Scientist: The target is a DUF2147 domain-containing protein from a Bacteroidales bacterium: MNRIYLIFLLLLPYFAYAQQNKADDIVGYYYNIDPFTGDASQIYIYKTNKNKYEGKVCWVDKEEKKKFLNLVFLKDLEFNNGKNEWQNGVVKYPGKNGTYAMTMKFESETRLKVRGYWGVALLGKTVYWHKEKEKRN

The starting nanobody, numbered sequentially along its chain, is: QVQLVESGGALVQPGGSLRLSCAASGFPVRFNYMRWYRQAPGKEREWVAGMSGFDGSTSYEDSVKGRFTISRDDARNTVYLQMNSLKPEDTAVYYCNVIDFRDYWGQGTQVTVSS

A model of the two together, with the target as the first chain:
């Protein structure tokens, strides 16, 4: 009985430290692995002059993918303080007709849950980006 | 030429219902993230609802969730906003929006909720 209580008590402080984000916490570099191709990329999310956020490809692991460097594929992302998430993002993939909604939420300081339509192969699946301290070269 | 034309705005009593329409031309609504925004006097324009391209998944601002429903008619190339249980706080000009390479807006339609 006392050991179960001590284990439960130790878990409570851990859950209580889940952090409320600020809107600018999304700014930074994110490592992504395409779950279909295995290709890696780094995404830079930045604040615009409209107090919203955009995302562009800033690094790719494959030489043939360098044509996508500096492509701004995510626009108009905005913070919802009440939900502690970024929402209302508009995604346009290169070579595809159409645009999709995208949302993002941190599950830890560096693990970003990304929800959106990832083209035909992923059919709107959730993916995770890892926040990195520096731009890759 | 991308064009968005909103219609259906009216004066309604609190608790009433209203359906807004956004007729689109120059692109198919089916494939694009279509959004409704509103702007009350003296306030910034705020997002209300959206419908993602292709799968049509929907999202809503918290204060309208459960009261408003976004939908589309692909054959008519038109997006709707069904607004139920209207409140005075819903009084605003309502705008239809799409982003492709450019940010496109309609002219807006006025909704007034007053006793």
């Amino acid at each position: 009985m006392n050991r179960i209580y001590l284990i439960f008590l130790l878990l409570l402080p851990y859950f209580a430290y889940a952090q409320q984000n600020k809107a600018d916490d999304i700014v930074g570099y994110y490592y992504n692995i395409d779950p279909f191709t295995g290709d890696a990329s780094q995404i830079y999310i930045y604040k615009t002059n409209k107090n919203k956020y955009e995302g562009k490809v800033c690094w790719v692991d494959k030489e043939e993918k360098k044509k996508f460097l500096n492509l701004v594929f995510l626009k108009d992302l905005e913070f919802n303080n009440g939900k502690n998430e970024w929402q209302n993002g508009v995604v346009k993939y290169p070579g595809k007709n159409g645009t999709y909604a995208m949302t993002m939420k941190f599950e830890s300081e560096t693990r970003l849950k990304v929800r959106g339509y990832w083209g035909v192969a992923l059919l709107g699946k959730t993916v995770y980006w890892h926040k990195e301290k520096e731009k890759r070269n | 030429q991308v064009q968005l034309v909103e219609s259906g705005g009216a004066l309604v009593q609190p608790g009433g219902s209203l359906r807004l329409s956004c007729a689109a031309s120059g692109f198919p609504v089916r494939f694009n993230y279509m959004r409704w925004y509103r702007q009350a006097p003296g306030k910034e324009r705020e997002w209300v609802a959206g419908m993602s391209g292709f799968d049509g998944s929907t999202s809503y601002e918290d204060s309208v969730k459960g009261r408003f429903t976004i939908s589309r008619d692909d054959a008519r190339n038109t997006v709707y906003l069904q607004m139920n249980s209207l409140k005075p706080e819903d009084t605003a000009v309502y705008y239809c929006n799409v982003i492709d390479f450019r940010d496109y807006w309609g002219q807006g339609t006025q909704v007034t909720v007053s006793s």

Colleague: Every structure here is computed, so each effect on binding is a prediction rather than a measurement.

Scientist: The binder's Phe54, in CDR2, rests against the target's Tyr100. Would it bind better or worse after swapping Phe54 to Asp?

Colleague: Better, by prediction, so this becomes the running best. Asp54 still touches Tyr100 and adds a hydrogen bond to it. A small polar group may suit this spot better than a purely hydrophobic ring.

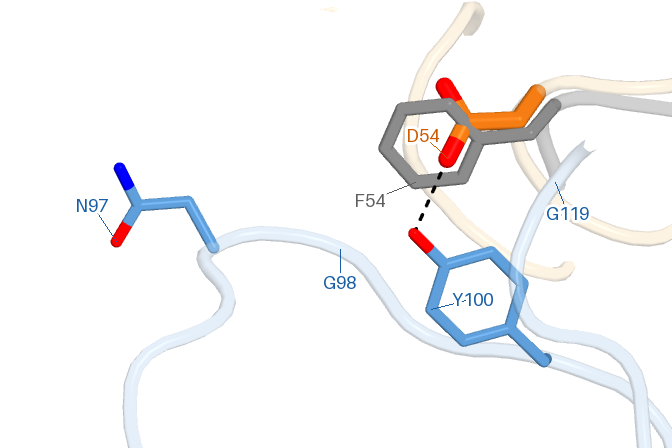
Phe54 to Asp, with the old side chain gray, the new one orange, and target Asn97, Gly98, Tyr100 and Gly119 blue. Dashes in these pictures mark polar contacts in a single prediction; the text goes by what most predictions agree on, which may be fewer bonds.

Scientist: In CDR1, binder Tyr33 hydrogen-bonds to target Asn88 and Thr99 and lies against Val90 and Thr99 through Ala101. In CDR2, Gly53 makes a backbone hydrogen bond with that same Thr99. Is Tyr33 to Phe plus Gly53 to Ala a gain, a loss or neutral?

Colleague: A large predicted loss. Phe33 keeps the packing but lacks the hydroxyl that bonded to Asn88. Ala53 touches target Tyr100 and loses the backbone bond. Either missing bond could matter.

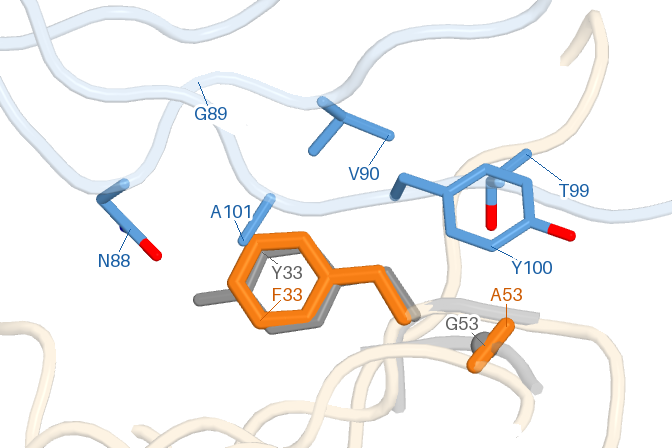
Tyr33 to Phe and Gly53 to Ala, near target Asn88, Val90, Thr99 and Tyr100.

Scientist: Binder Arg35, in CDR1, forms a salt bridge with target Asp76 and hydrogen-bonds to Asn88. Is binding diminished by Arg35 to Leu together with Tyr33 to Val?

Colleague: Yes, predicted binding falls sharply. The nanobody adopts a different pose, with Val33 against target Leu123 and Gly124, and Leu35 against target Trp118. These aliphatic side chains cannot supply the polar bonds that probably held the original arrangement.

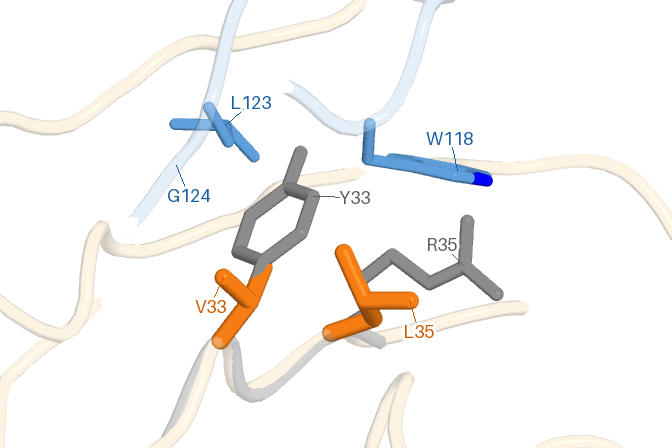
Tyr33 to Val and Arg35 to Leu, with the old binder laid onto the new pose, near target Trp118, Leu123 and Gly124.

Scientist: Would Tyr33 to Glu alone, replacing the ring beside target Val90 and Tyr100, tighten or loosen the grip?

Colleague: It is expected to loosen it greatly. No reliable pose emerges, so the new contacts are unknown. Glutamate can accept hydrogen bonds, but a charge is probably a poor substitute for a closely packed ring.

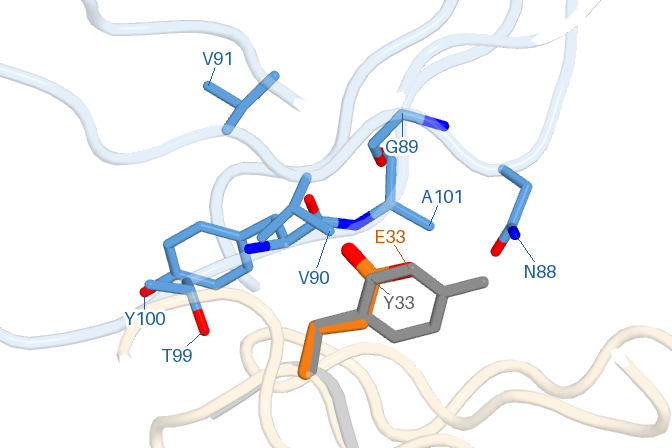
Tyr33 to Glu, laid onto the earlier pose, near target Asn88, Val90, Thr99 and Tyr100.

Scientist: Binder Ser52, in CDR2, hydrogen-bonds to the backbone of target Ala101, while its neighbour Gly53 pairs with target Thr99. Is binding better or worse after Ser52 to Glu and Gly53 to Tyr?

Colleague: Far worse in the prediction, which cannot place the binder with confidence. Larger side chains may crowd this close approach to the target's backbone, though neither swap can be singled out.

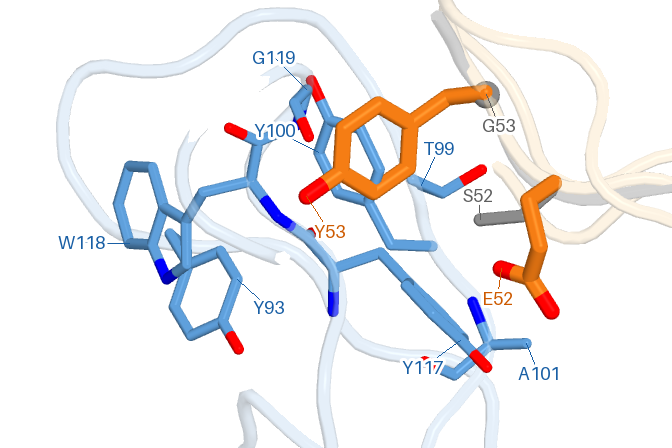
Ser52 to Glu and Gly53 to Tyr, laid onto the earlier pose, near target Thr99, Tyr100, Ala101 and Tyr117.

Scientist: Arg35 to Lys changes the binder's partner for target Asp76 and Asn88. Would you label it gain, loss or neutral?

Colleague: A loss, computed to be large, with no dependable pose. Positive charge alone seems insufficient. Arginine's longer reach and flat, branched tip may be what let it engage both residues at once.

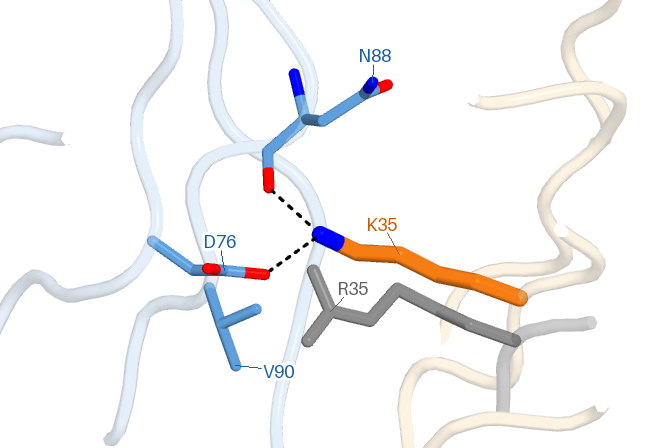
Arg35 to Lys, near target Asp76, Asn88 and Val90.

Scientist: Binder Ser52 and Asp54 hydrogen-bond to target Ala101 and Tyr100, respectively. Is binding diminished in a design with Ser52 to Phe and Asp54 to Gly?

Colleague: Yes, severely, as modelled, and the binder's placement becomes uncertain. Neither new residue has a side chain that can hydrogen-bond. Phenylalanine may also be too bulky, or glycine too flexible, but their effects cannot be separated.

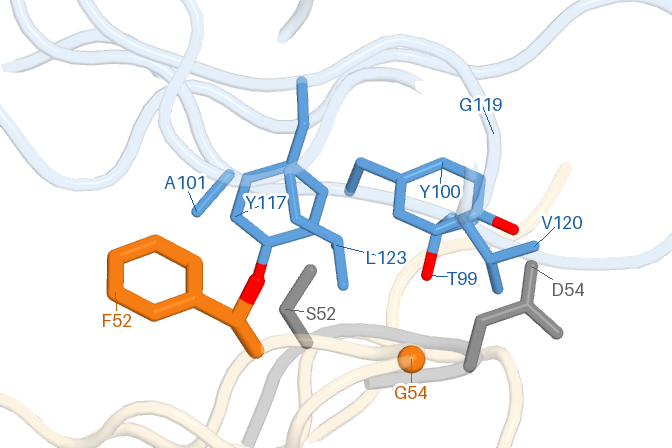
Ser52 to Phe and Asp54 to Gly, near target Tyr100, Ala101 and Tyr117.

Scientist: In the running best, binder Asp100 in CDR3 only grazes target Lys75. Would Asp100 to Ser tighten or loosen the hold?

Colleague: Loosen it a great deal, the prediction says, leaving no convincing pose. That faint contact doesn't explain the drop. Asp100 does form a salt bridge with target Lys92 in the starting design, so its charge may matter.

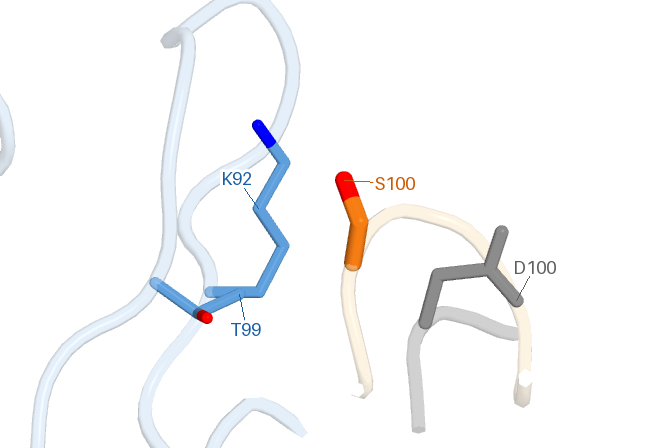
Asp100 to Ser, near target Lys92 and Thr99.

Scientist: Binder Asn32, in CDR1, hydrogen-bonds to target Thr99, and binder Ile99, in CDR3, sits against target Asp76 and Val90. Would Asn32 to Met with Ile99 to Gln bind better or worse?

Colleague: Much worse, by prediction, with no settled pose. One swap removes a hydrogen-bonding amide and the other makes a hydrophobic contact polar. Either could be responsible.

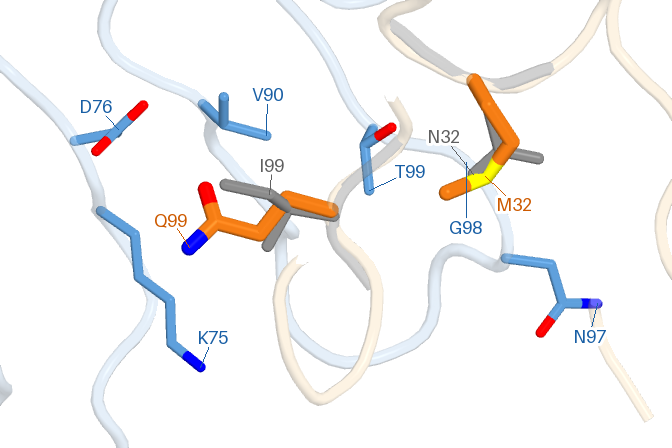
Asn32 to Met and Ile99 to Gln, laid onto the earlier pose, near target Asp76, Val90, Asn97 and Thr99.

Scientist: In CDR1, binder Phe31 bonds backbone to backbone with target Thr99, which is also Asn32's partner. Is Phe31 to Trp plus Asn32 to Tyr a gain, a loss or neutral?

Colleague: A predicted gain, and both join Asp54 in the running best. Trp31 keeps the backbone bond, while Tyr32 trades its predecessor's hydrogen bond for packing along target Asn97, Gly98 and Thr99. Elsewhere, binder Asp54 moves from target Tyr100 to a hydrogen bond with Tyr117, and binder Asp100 regains its salt bridge with target Lys92. Broader coverage of the target's loop may help, but neither swap earns the credit alone.

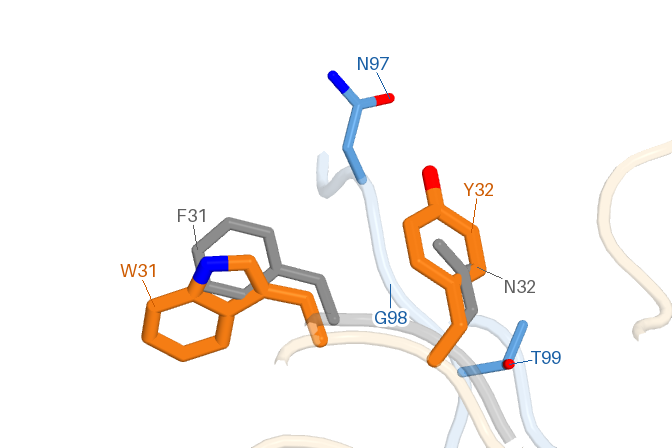
Phe31 to Trp and Asn32 to Tyr, near target Asn97, Gly98 and Thr99.

Scientist: Binder Tyr33 still bonds to target Asn88 and nestles against Val90 and Thr99 through Ala101. Does Tyr33 to Trp diminish binding?

Colleague: Yes, predicted binding drops steeply, and no trustworthy pose remains. Being aromatic is apparently not enough. The larger ring may fit poorly, and it has no hydroxyl to offer Asn88.

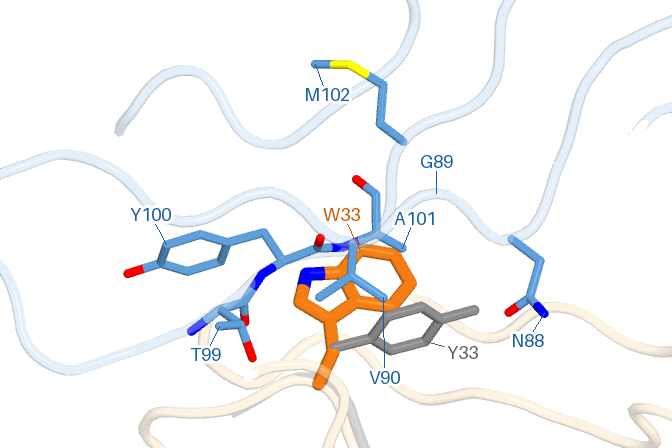
Tyr33 to Trp, laid onto the earlier pose, near target Asn88, Val90, Tyr100 and Ala101.

Scientist: Would Ile99 to Gln by itself, at the binder's contact with target Asp76 and Val90, tighten or loosen the grip?

Colleague: Loosen it markedly, as computed, with the pose unresolved. Here the swap is damaging without Met32. Isoleucine's branched hydrocarbon probably suits Val90 better than a flexible polar amide does.

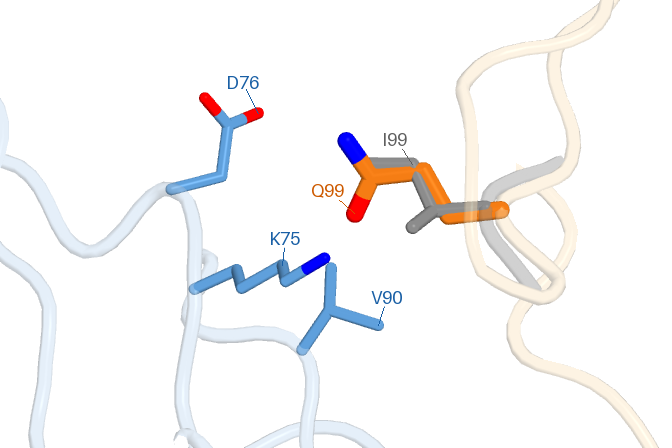
Ile99 to Gln, laid onto the earlier pose, near target Lys75, Asp76 and Val90.

Scientist: Binder Asp100 now lies against target Lys92 in a salt bridge. Would this running best bind better or worse after Asp100 to Ser?

Colleague: Far worse, according to the prediction, and without a clear pose. Serine is polar but uncharged, so its failure in both settings suggests that negative charge matters near the target's lysines.

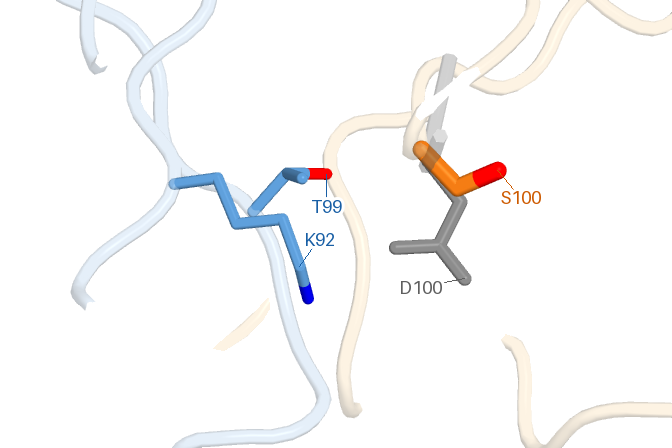
Asp100 to Ser, laid onto the earlier pose, near target Lys92 and Thr99.

Scientist: Binder Gly53 retains its backbone bond with target Thr99. How would you label Gly53 to Thr: gain, loss or neutral?

Colleague: A heavy predicted loss. Thr53 loses that bond and merely brushes target Thr99 and Tyr100. The binder also loses Tyr33's packing against target Thr99, Ser52's bond to target Ala101 and Asp54's bond to target Tyr117, although Trp31 gains contact with target Asn97. A side chain here probably pushes the loop away, which would also fit the alanine and tyrosine designs.

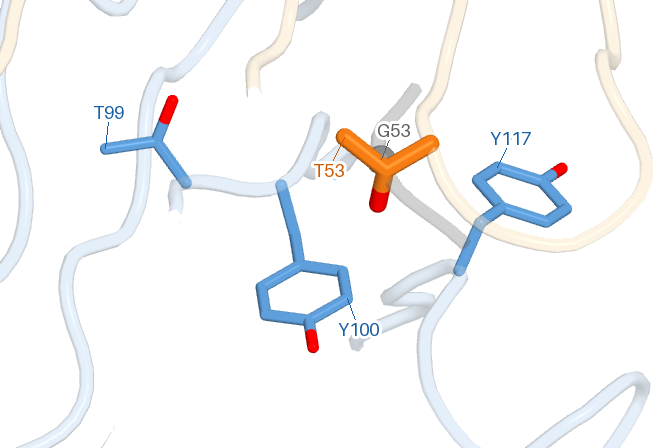
Gly53 to Thr, near target Thr99, Tyr100 and Tyr117.

Scientist: Binder Arg35 still pairs with target Asp76 and hydrogen-bonds to Asn88. Is binding diminished by Arg35 to Met?

Colleague: Yes, it is expected to be much weaker, and no credible pose appears. Methionine is long but neutral. Taken with lysine, this suggests that the site needs both arginine's charge and its hydrogen-bonding geometry.

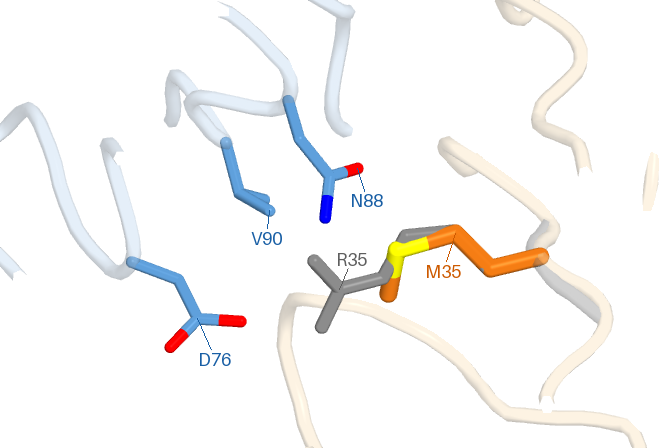
Arg35 to Met, laid onto the earlier pose, near target Asp76, Asn88 and Val90.

Scientist: Which design is best overall?

Colleague: The one carrying Phe31 to Trp, Asn32 to Tyr and Phe54 to Asp. It is predicted to bind far better than the start, with moderate confidence in the interface. Its sequence is: QVQLVESGGALVQPGGSLRLSCAASGFPVRWYYMRWYRQAPGKEREWVAGMSGDDGSTSYEDSVKGRFTISRDDARNTVYLQMNSLKPEDTAVYYCNVIDFRDYWGQGTQVTVSS

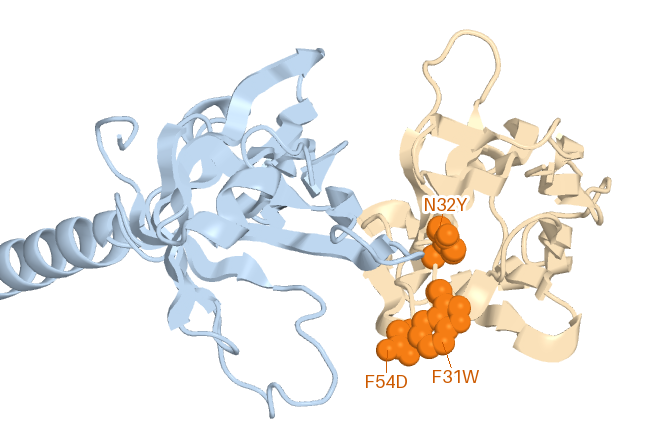
The final complex, with the target pale blue, the binder pale orange, and the side chains of binder Trp31, Tyr32 and Asp54 as orange spheres.

Scientist: So what does this target want from a binder?

Colleague: The predictions favor Tyr33 and Arg35 at the core, the tyrosine packing between target Val90 and the Thr99 stretch, the arginine pairing with target Asp76, and both bonding to target Asn88. They also favor glycine at binder position 53 for a close backbone approach, hydrophobic Ile99 against target Val90, and acidic Asp100 by target Lys92. Along the target's loops, they prefer Asp54 to phenylalanine and reward Trp31 with Tyr32 as a pair.

Small, polar Ser52 looks worth keeping, though it changes only alongside other swaps. The binder's framework Tyr37 and Trp47 also bond to target Asn88, but their importance is untested. The changes to avoid, as modelled, are adding bulk at 53, making 99 polar, removing the charge at 100, and replacing Tyr33 or Arg35, even with close chemical relatives.